Client: An arginine on one helix of my target, an ArsR/SmtB family transcription factor from Pseudomonadota, meets three side chains of my antibody Fv.

The target is: MENEDAISALGALAQGTRLDTFRLLVRHEPDGLAAGDIVRQLDVPQNTLSAHLGILARAGLVRSARHSRSIIYRVDLDGLRALTLF

The starting Fv is: VH: QVQLVQSGGEVKKPGASVKVSCKASGYTDTNYDISWVRQAPGQGLEWMGWILIEIGLTNYEQKFQGRVTMTTDTSTGTAYMELRSLTSDDTAVYYCAREPYYEDDEFHSFFLFVWGQGTTVTVSS VL: DIQLTQSPDSLAVSLGERATINCKSSQSAYDEFEGINRLAWYQQKPGQPPKLLIYWASTRASGVPDRFSGSGSGTDFTLTISSLQAEDVAVYYCQQHSKLRGTFGGGTKVDIK

The predicted pose of the binder on its target:
């Protein structure tokens, strides 16, 4: 369970934009970022970022929640913890 | 209107392998996952794992790790689940299923909104 | 590991009467960040795949009749069929999604008395 989850997480991080996105979100804990802010800071197309955020979320590394009219993305601390204990 | 169409039922001997296919029809986004769930006769539902179609990323339940391989053919939108070293305990109906695609990129859950018709695998000597 | 316990294992209910199914989790299904309970209910009729009825503990899936409702939070959840119809004879499963996987309850068989 724990090893398989860590392997899935590492697979999700094995792409430049996904790694950069994850590292950016770590730096913005605990507030997180809206997708538009991530697009602006990483200079990637929004549709490309949305696909990458979906992959990171499925692997348990990123979570989102609606705050007012925006969706805020944050690191999933359980996923980060699984990587550090791996 | 999305449907998941699975390959036909199979009869296998102990020690053999089975590979079940699951193909989405009635177009949908390619950025989704397929979960595999099985059900032994008279028993409940058992989660096996999932695969992200677009990149082939997988996560297997520990009970099946080492015996299961999930793969994808992104050109056809087909997911595959192969279970090796079969025993009579593997006799079950095998389902593929997927969650609804998110509106506005919300990542809410892994609810299984669309299910395939099931593939019966019988393992007997 | 999450464990879901459904009760009862089976019940028989007269046509038009209320059926109540419980699901209890060993770990809270409440997601504080998203503000939702990650708990779903499925209906499975003989010879058919499961069908999603309820998600987020209380939200009916598209096309599900009003007589089906879900309630509860945290570790205790209930599926209610307010007026049982003949077509509701099935096995019902709860499912909790946490992190990377979904756990199913053992099922509750509903029959007509």
């Amino acid at each position: 369970m724990e090893n398989e989850d860590a392997i899935s997480a590492l697979g999700a991080l094995a792409q430049g934009t996904r790694l950069d996105t994850f590292r950016l979100l770590v730096r913005h804990e605990p507030d997180g970022l809206a997708a538009g802010d991530i697009v602006r800071q990483l200079d990637v197309p929004q549709n490309t970022l949305s696909a990458h955020l979906g992959i990171l979320a499925r692997a348990g590394l990123v979570r989102s929640a609606r705050h007012s009219r925006s969706i805020i993305y944050r690191v999933d601390l359980d996923g980060l913890r699984a990587l550090t204990l791996f | 209107q999305v449907q998941l169409v699975q390959s036909g039922g199979e009869v296998k001997k102990p020690g053999a392998s089975v590979k079940v296919s699951c193909k989405a029809s009635g177009y949908t986004d390619t950025n989704y996952d397929i979960s595999w769930v099985r059900q032994a006769p008279g028993q409940g539902l058992e989660w096996m794992g999932w695969i992200l179609i677009e990149i082939g990323l997988t996560n297997y339940e520990q009970k099946f790790q080492g015996r299961v391989t999930m793969t994808t053919d992104t050109s056809t939108g087909t997911a595959y689940m192969e279970l090796r070293s079969l025993t009579s305990d593997d006799t079950a109906v095998y389902y593929c299923a997927r969650e609804p695609y998110y509106e506005d990129d919300e990542f809410h859950s892994f609810f299984l909104f669309v299910w395939g018709q099931g593939t019966t695998v019988t393992v007997s000597s | 590991d999450i464990q879901l316990t459904q009760s009862p294992d089976s019940l028989a209910v007269s046509l038009g009467e209320r059926a109540t199914i419980n699901c209890k989790s060993s770990q809270s299904a409440y997601d504080e960040f998203e503000g939702i309970n990650r708990l779903a209910w499925y209906q499975q009729k003989p010879g058919q795949p499961p069908k999603l009825l309820i998600y987020w503990a209380s939200t009916r899936a598209s096309g599900v009749p009003d007589r089906f409702s879900g309630s509860g939070s945290g570790t205790d959840f209930t599926l209610t069929i307010s007026s049982l119809q003949a077509e509701d004879v099935a096995v019902y499963y709860c499912q909790q999604h946490s992190k990377l996987r979904g756990t199913f309850g053992g099922g509750t068989k509903v029959d007509i008395k």

Consultant: That is Arg58. All structures and binding effects here are computed, not measured. Binder residues carry HC or LC for heavy or light chain, and unprefixed residues are the target's. Numbering runs sequentially along each chain.

Client: Does HC D33T with HC H108F tend to improve or spoil binding?

Consultant: It tends to improve predicted binding, making this mutant the current lead. HC His108 has no steady contact, whereas HC Phe108 lies against Leu53, Gly54, Ala57, Ser64 and Tyr73. HC Thr33 gives up a salt bridge to Arg58. Covering that largely nonpolar patch may outweigh the loss, though neither mutation is isolated.

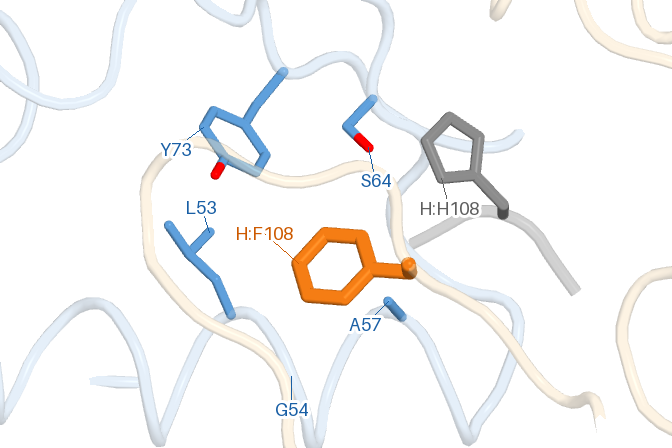
HC H108F beside Leu53, Gly54, Ala57 and Tyr73, with the old side chain gray, the new orange and target residues blue. Here and below, any dashes link polar atoms that lie close in one sampled model; the discussion ignores those that don't recur across predictions.

Client: Is HC D105S, HC F107I and LC E34S worth pursuing?

Consultant: Yes, it is predicted to bind better and becomes the current lead. HC Ser105 keeps a backbone hydrogen bond to Arg66, HC Ile107 still touches Ala65 and Arg66, and LC Ser34 retains Ala65 but leaves Ser64. HC Phe108 gains a backbone hydrogen bond to Ser64, so smaller neighbours may help it settle.

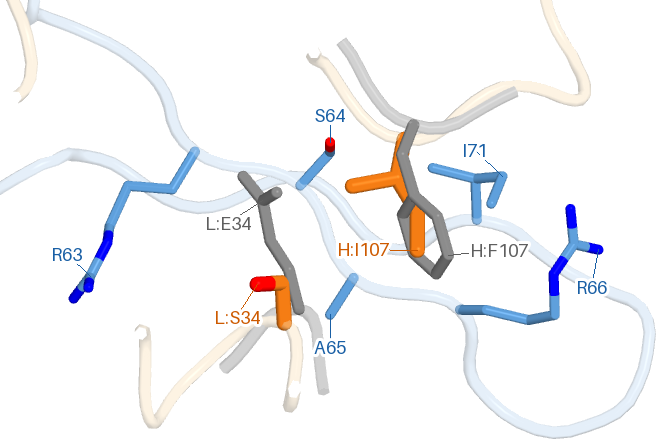
HC F107I and LC E34S near Ser64, Ala65 and Arg66.

Client: Tell me whether HC N59R with LC F33M affects binding.

Consultant: It seems to: modelled binding weakens sharply. HC Asn59 hydrogen-bonds to Asp5 and Ser8. Its replacement forms a salt bridge to Asp5 while LC Arg101 loses its own, suggesting competition. LC Met33 also lacks the ring's contact with Ile72.

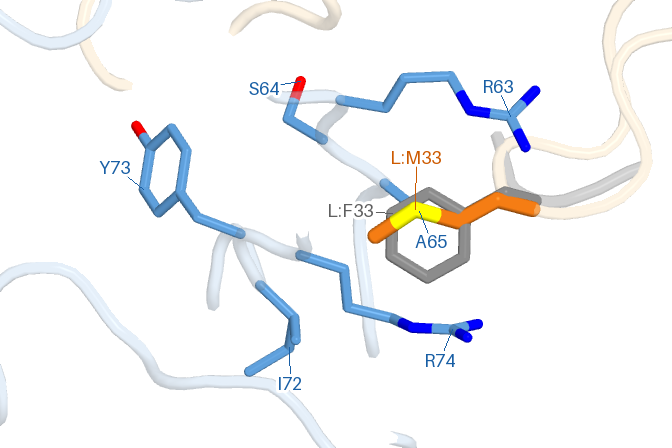
LC F33M near Arg63, Ile72 and Arg74.

Client: With LC L100S and LC R101Y, does the binder become less sticky?

Consultant: No, it is predicted to be about equally sticky, so the current lead stays. LC Ser100 trades packing on Asp5 and Ala59 for hydrogen bonds to Asp5 and Arg58. These may offset the Asp5 salt bridge lost with LC Tyr101, which touches Met1 instead.

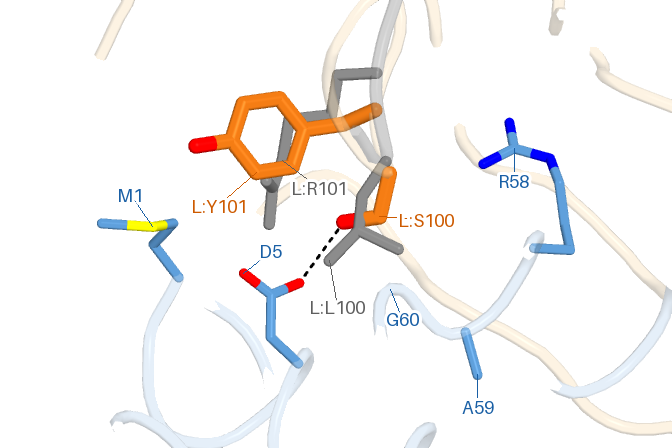
LC L100S and LC R101Y near Met1, Asp5 and Arg58.

Client: Do HC T58E, HC F108V and LC F33W leave binding unchanged?

Consultant: No, predicted binding drops steeply. There is no reliable pose from which to read new contacts. Valine may be too short for the HC Phe108 patch, and tryptophan too bulky for the strand surface around Arg63.

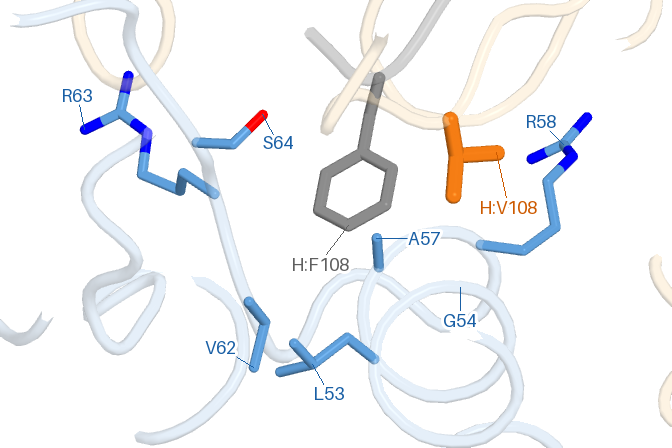
HC F108V, laid onto the current lead's pose, near Leu53, Gly54 and Ala57.

Client: Is HC T58P, HC I107L and LC F33K favourable or unfavourable?

Consultant: Strongly unfavourable in the prediction, and the binder shifts. HC Pro58 loses the backbone hydrogen bond to Ser8, and HC Leu107 only grazes Ser64. LC Lys33 pairs with Asp78 but surrenders most of the ring's packing.

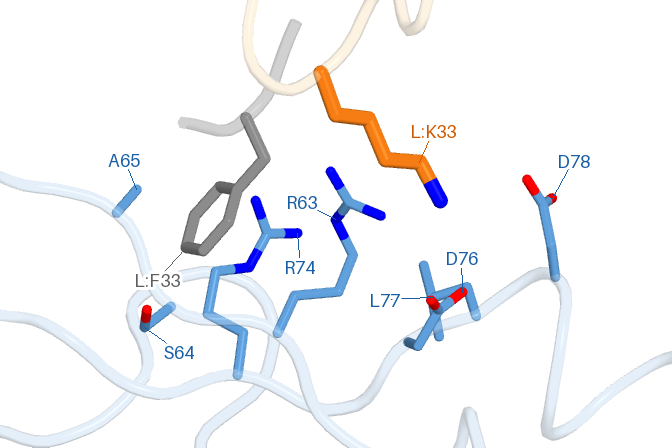
LC F33K near Arg63, Arg74 and Asp78.

Client: Do HC L52I, HC I55L and HC F110G improve or spoil binding?

Consultant: They are predicted to spoil it badly. Both conservative swaps keep contact with the target's Ile55. Glycine removes the ring resting on Arg58, and HC Phe108 loses Leu53 and Gly54, so HC Phe110 may also brace its loop.

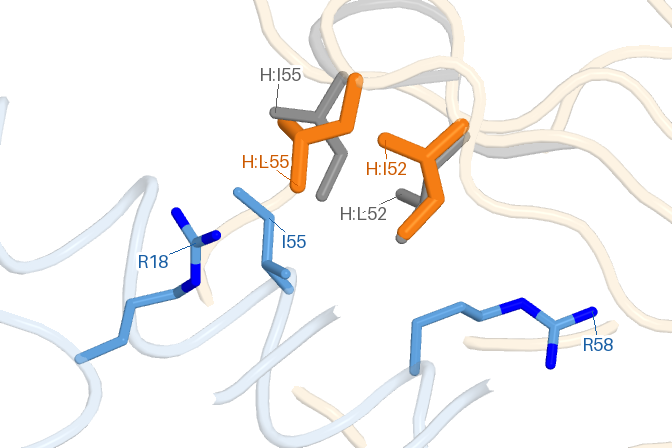
HC L52I and HC I55L near the target's Arg18, Ile55 and Arg58.

Client: Is HC F108G with LC L100K worth pursuing?

Consultant: No, it is expected to bind worse. HC Gly108 keeps none of phenylalanine's contacts. LC Lys100 adds hydrogen bonds to Arg58 and Ala59, apparently too little to compensate for the exposed patch.

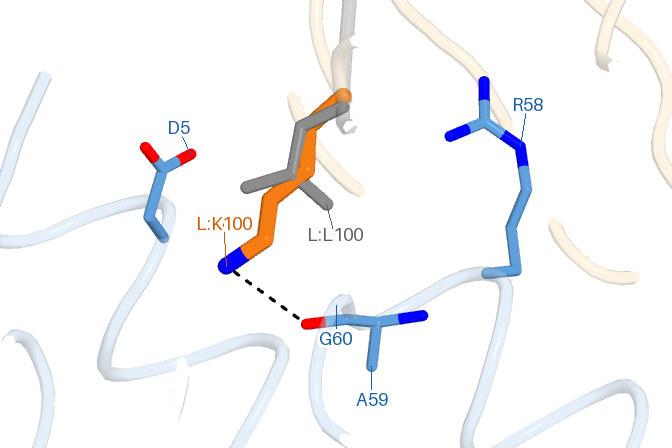
LC L100K near Asp5, Arg58, Ala59 and Gly60.

Client: Tell me whether HC N59H, HC D104Y and LC S34W affect binding.

Consultant: They seem to: computed binding weakens greatly, and no trustworthy pose emerges. In the current lead, HC Asp104 hydrogen-bonds to Gln46 and Ser50, HC Asn59 to Asp5 and Ser8, and LC Ser34 touches Ala65. Rings may crowd these sites.

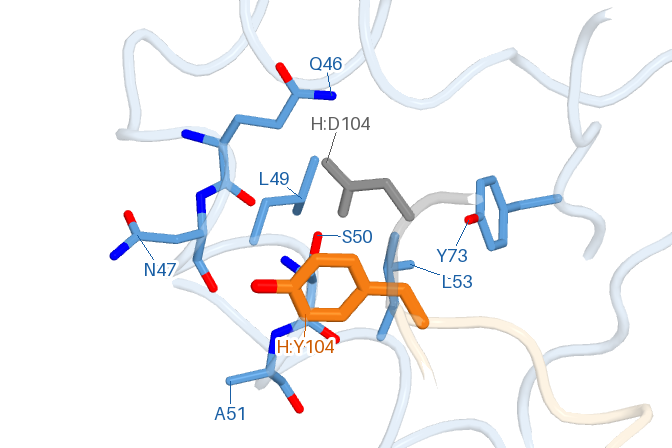
HC D104Y, laid onto the current lead's pose, near Gln46, Ser50 and Tyr73.

Client: With HC L52I, HC S105G and HC F108Y, is the binder less sticky?

Consultant: No, about as sticky by prediction, so nothing carries forward. HC Ile52 keeps leucine's contacts, and HC Gly105 moves its backbone hydrogen bond from Arg66 to Tyr73. HC Tyr108 loses Leu53 and Arg63 but covers the remaining patch, suggesting either ring serves.

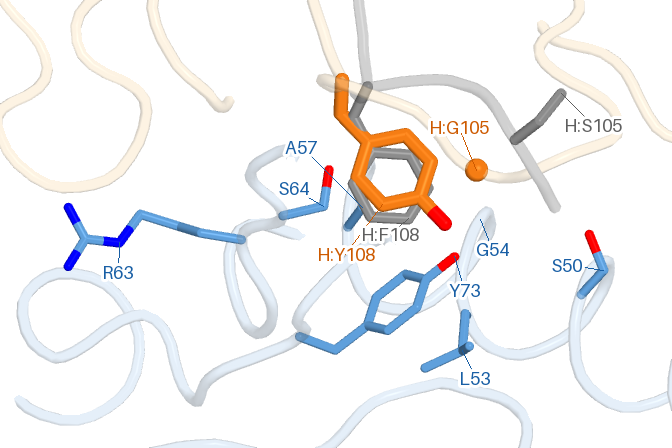
HC F108Y and HC S105G near Gly54, Ala57, Ser64 and Tyr73.

Client: Do HC F108Y, LC A29L and LC L100I leave binding unchanged?

Consultant: Yes, essentially unchanged as modelled, and the current lead stands. Tyrosine again preserves most of the ring's contacts. LC Leu29, like alanine, makes no steady contact, while LC Ile100 keeps leucine's packing and adds a backbone hydrogen bond to Arg58.

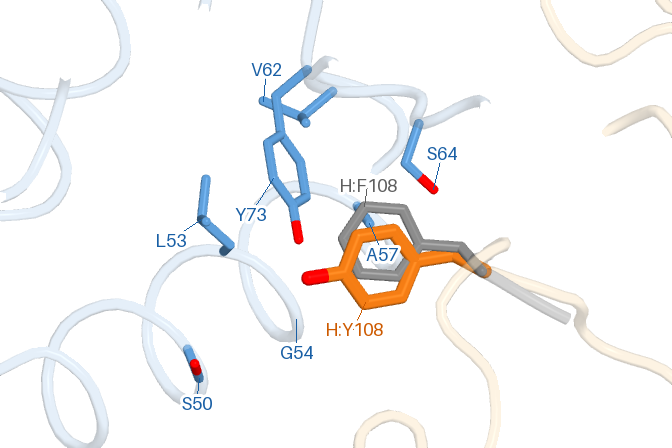
HC F108Y near Leu53, Ala57, Ser64 and Tyr73.

Client: Is HC N31V with LC R101I favourable or unfavourable?

Consultant: Very unfavourable for predicted binding. HC Val31 touches the target's Ile55 instead of Ala51, and LC Ile101 loses the Asp5 salt bridge. Unlike in the LC Tyr101 mutant, no new hydrogen bond replaces it, which may explain the difference.

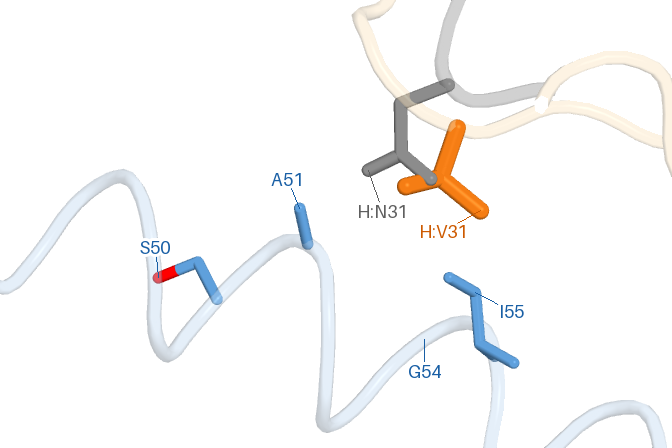
HC N31V near the target's Ala51 and Ile55.

Client: Does HC T58Y with HC D104A tend to improve or spoil binding?

Consultant: It spoils modelled binding severely. HC Tyr58 keeps the backbone bond to Ser8, but HC Tyr60 loses its bond to Glu4. HC Ala104 makes only backbone hydrogen bonds and leaves Gln46, so the missing polar side chain may matter.

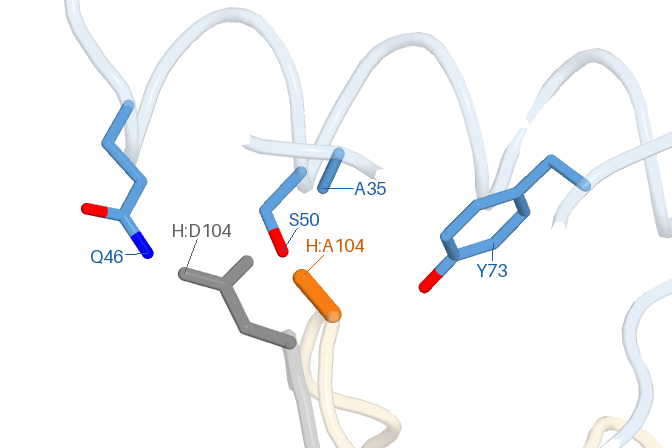
HC D104A near Gln46, Ser50 and Tyr73.

Client: Is HC F108L with LC D31Q worth pursuing?

Consultant: No, it is predicted to bind far worse. HC Leu108 reaches only Ala57, suggesting that hydrophobicity cannot substitute for a flat ring. Neutral LC Gln31 also forfeits the salt bridge to Arg63.

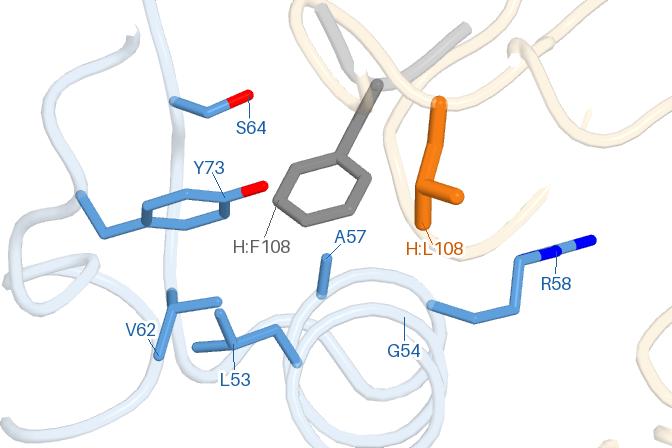
HC F108L near Leu53, Ala57 and Tyr73.

Client: Tell me whether HC T33V, HC T58S and LC F33R affect binding.

Consultant: They seem to: expected binding falls a long way, with no dependable pose. LC Phe33 rests against Arg63 and Arg74, where another arginine could be repelled, but that is conjecture.

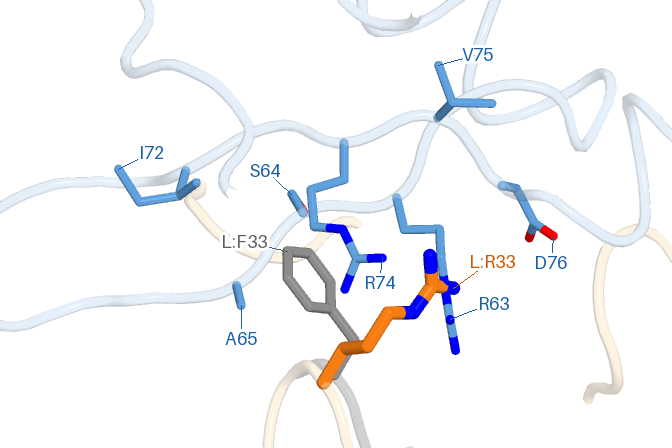
LC F33R, laid onto the current lead's pose, near Arg63, Ile72 and Arg74.

Client: With HC L52I and LC L100V, does the binder become less sticky?

Consultant: No, it is predicted to become stickier and takes over as the current lead. HC Ile52 still touches the target's Ile55 and Arg58. LC Val100 exchanges packing on Asp5 and Ala59 for a backbone hydrogen bond to Arg58. Serine, lysine and isoleucine make that bond too in mutants that gain nothing, so the contacts don't explain this result.

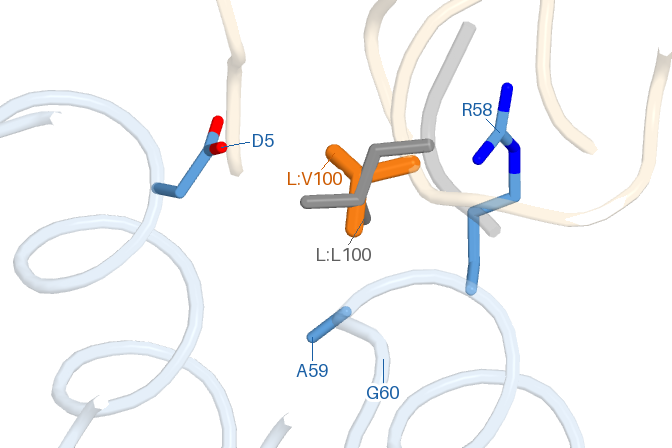
LC L100V near Asp5, Arg58 and Ala59.

Client: Which design is best overall?

Consultant: This one, with predicted binding far better than the start. It carries HC D33T, L52I, D105S, F107I and H108F, plus LC E34S and L100V.

Its sequence is: VH: QVQLVQSGGEVKKPGASVKVSCKASGYTDTNYTISWVRQAPGQGLEWMGWIIIEIGLTNYEQKFQGRVTMTTDTSTGTAYMELRSLTSDDTAVYYCAREPYYEDSEIFSFFLFVWGQGTTVTVSS VL: DIQLTQSPDSLAVSLGERATINCKSSQSAYDEFSGINRLAWYQQKPGQPPKLLIYWASTRASGVPDRFSGSGSGTDFTLTISSLQAEDVAVYYCQQHSKVRGTFGGGTKVDIK

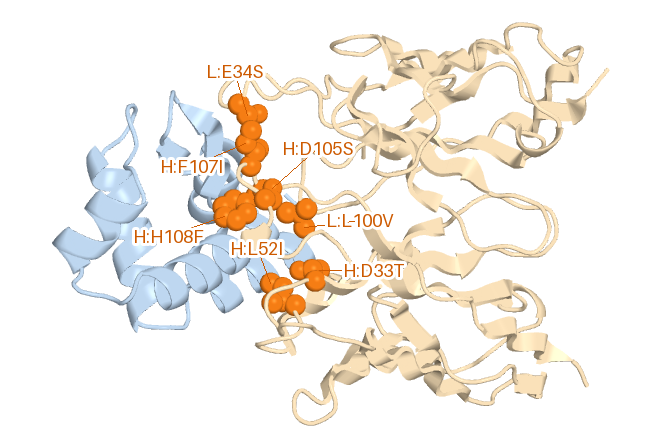
The final complex, with the target pale blue, the binder pale orange and side chains that differ from the start as orange spheres.

Client: What does this target want from a binder?

Consultant: The mutations come in groups, so single-position lessons are inferences. The predictions favor phenylalanine or tyrosine at HC 108, over Gly54, Ala57 and Tyr73, with LC Phe33 on the neighbouring strands and HC Phe110 against Arg58. Aliphatic side chains at HC 52 and HC 55 cover the target's Ile55.

Around that core, they favor matched polar partners: HC Glu99 for Arg58, LC Asp31 for Arg63, LC Arg101 for Asp5, and HC Asn59 for Asp5 and Ser8. LC 100 accepts several side chains, with valine in the best design. Avoid removing the rings at HC 108 and HC 110, or replacing LC Phe33, HC Thr58, HC Asn59 or HC Asp104, since every mutant here that does so is predicted to bind worse.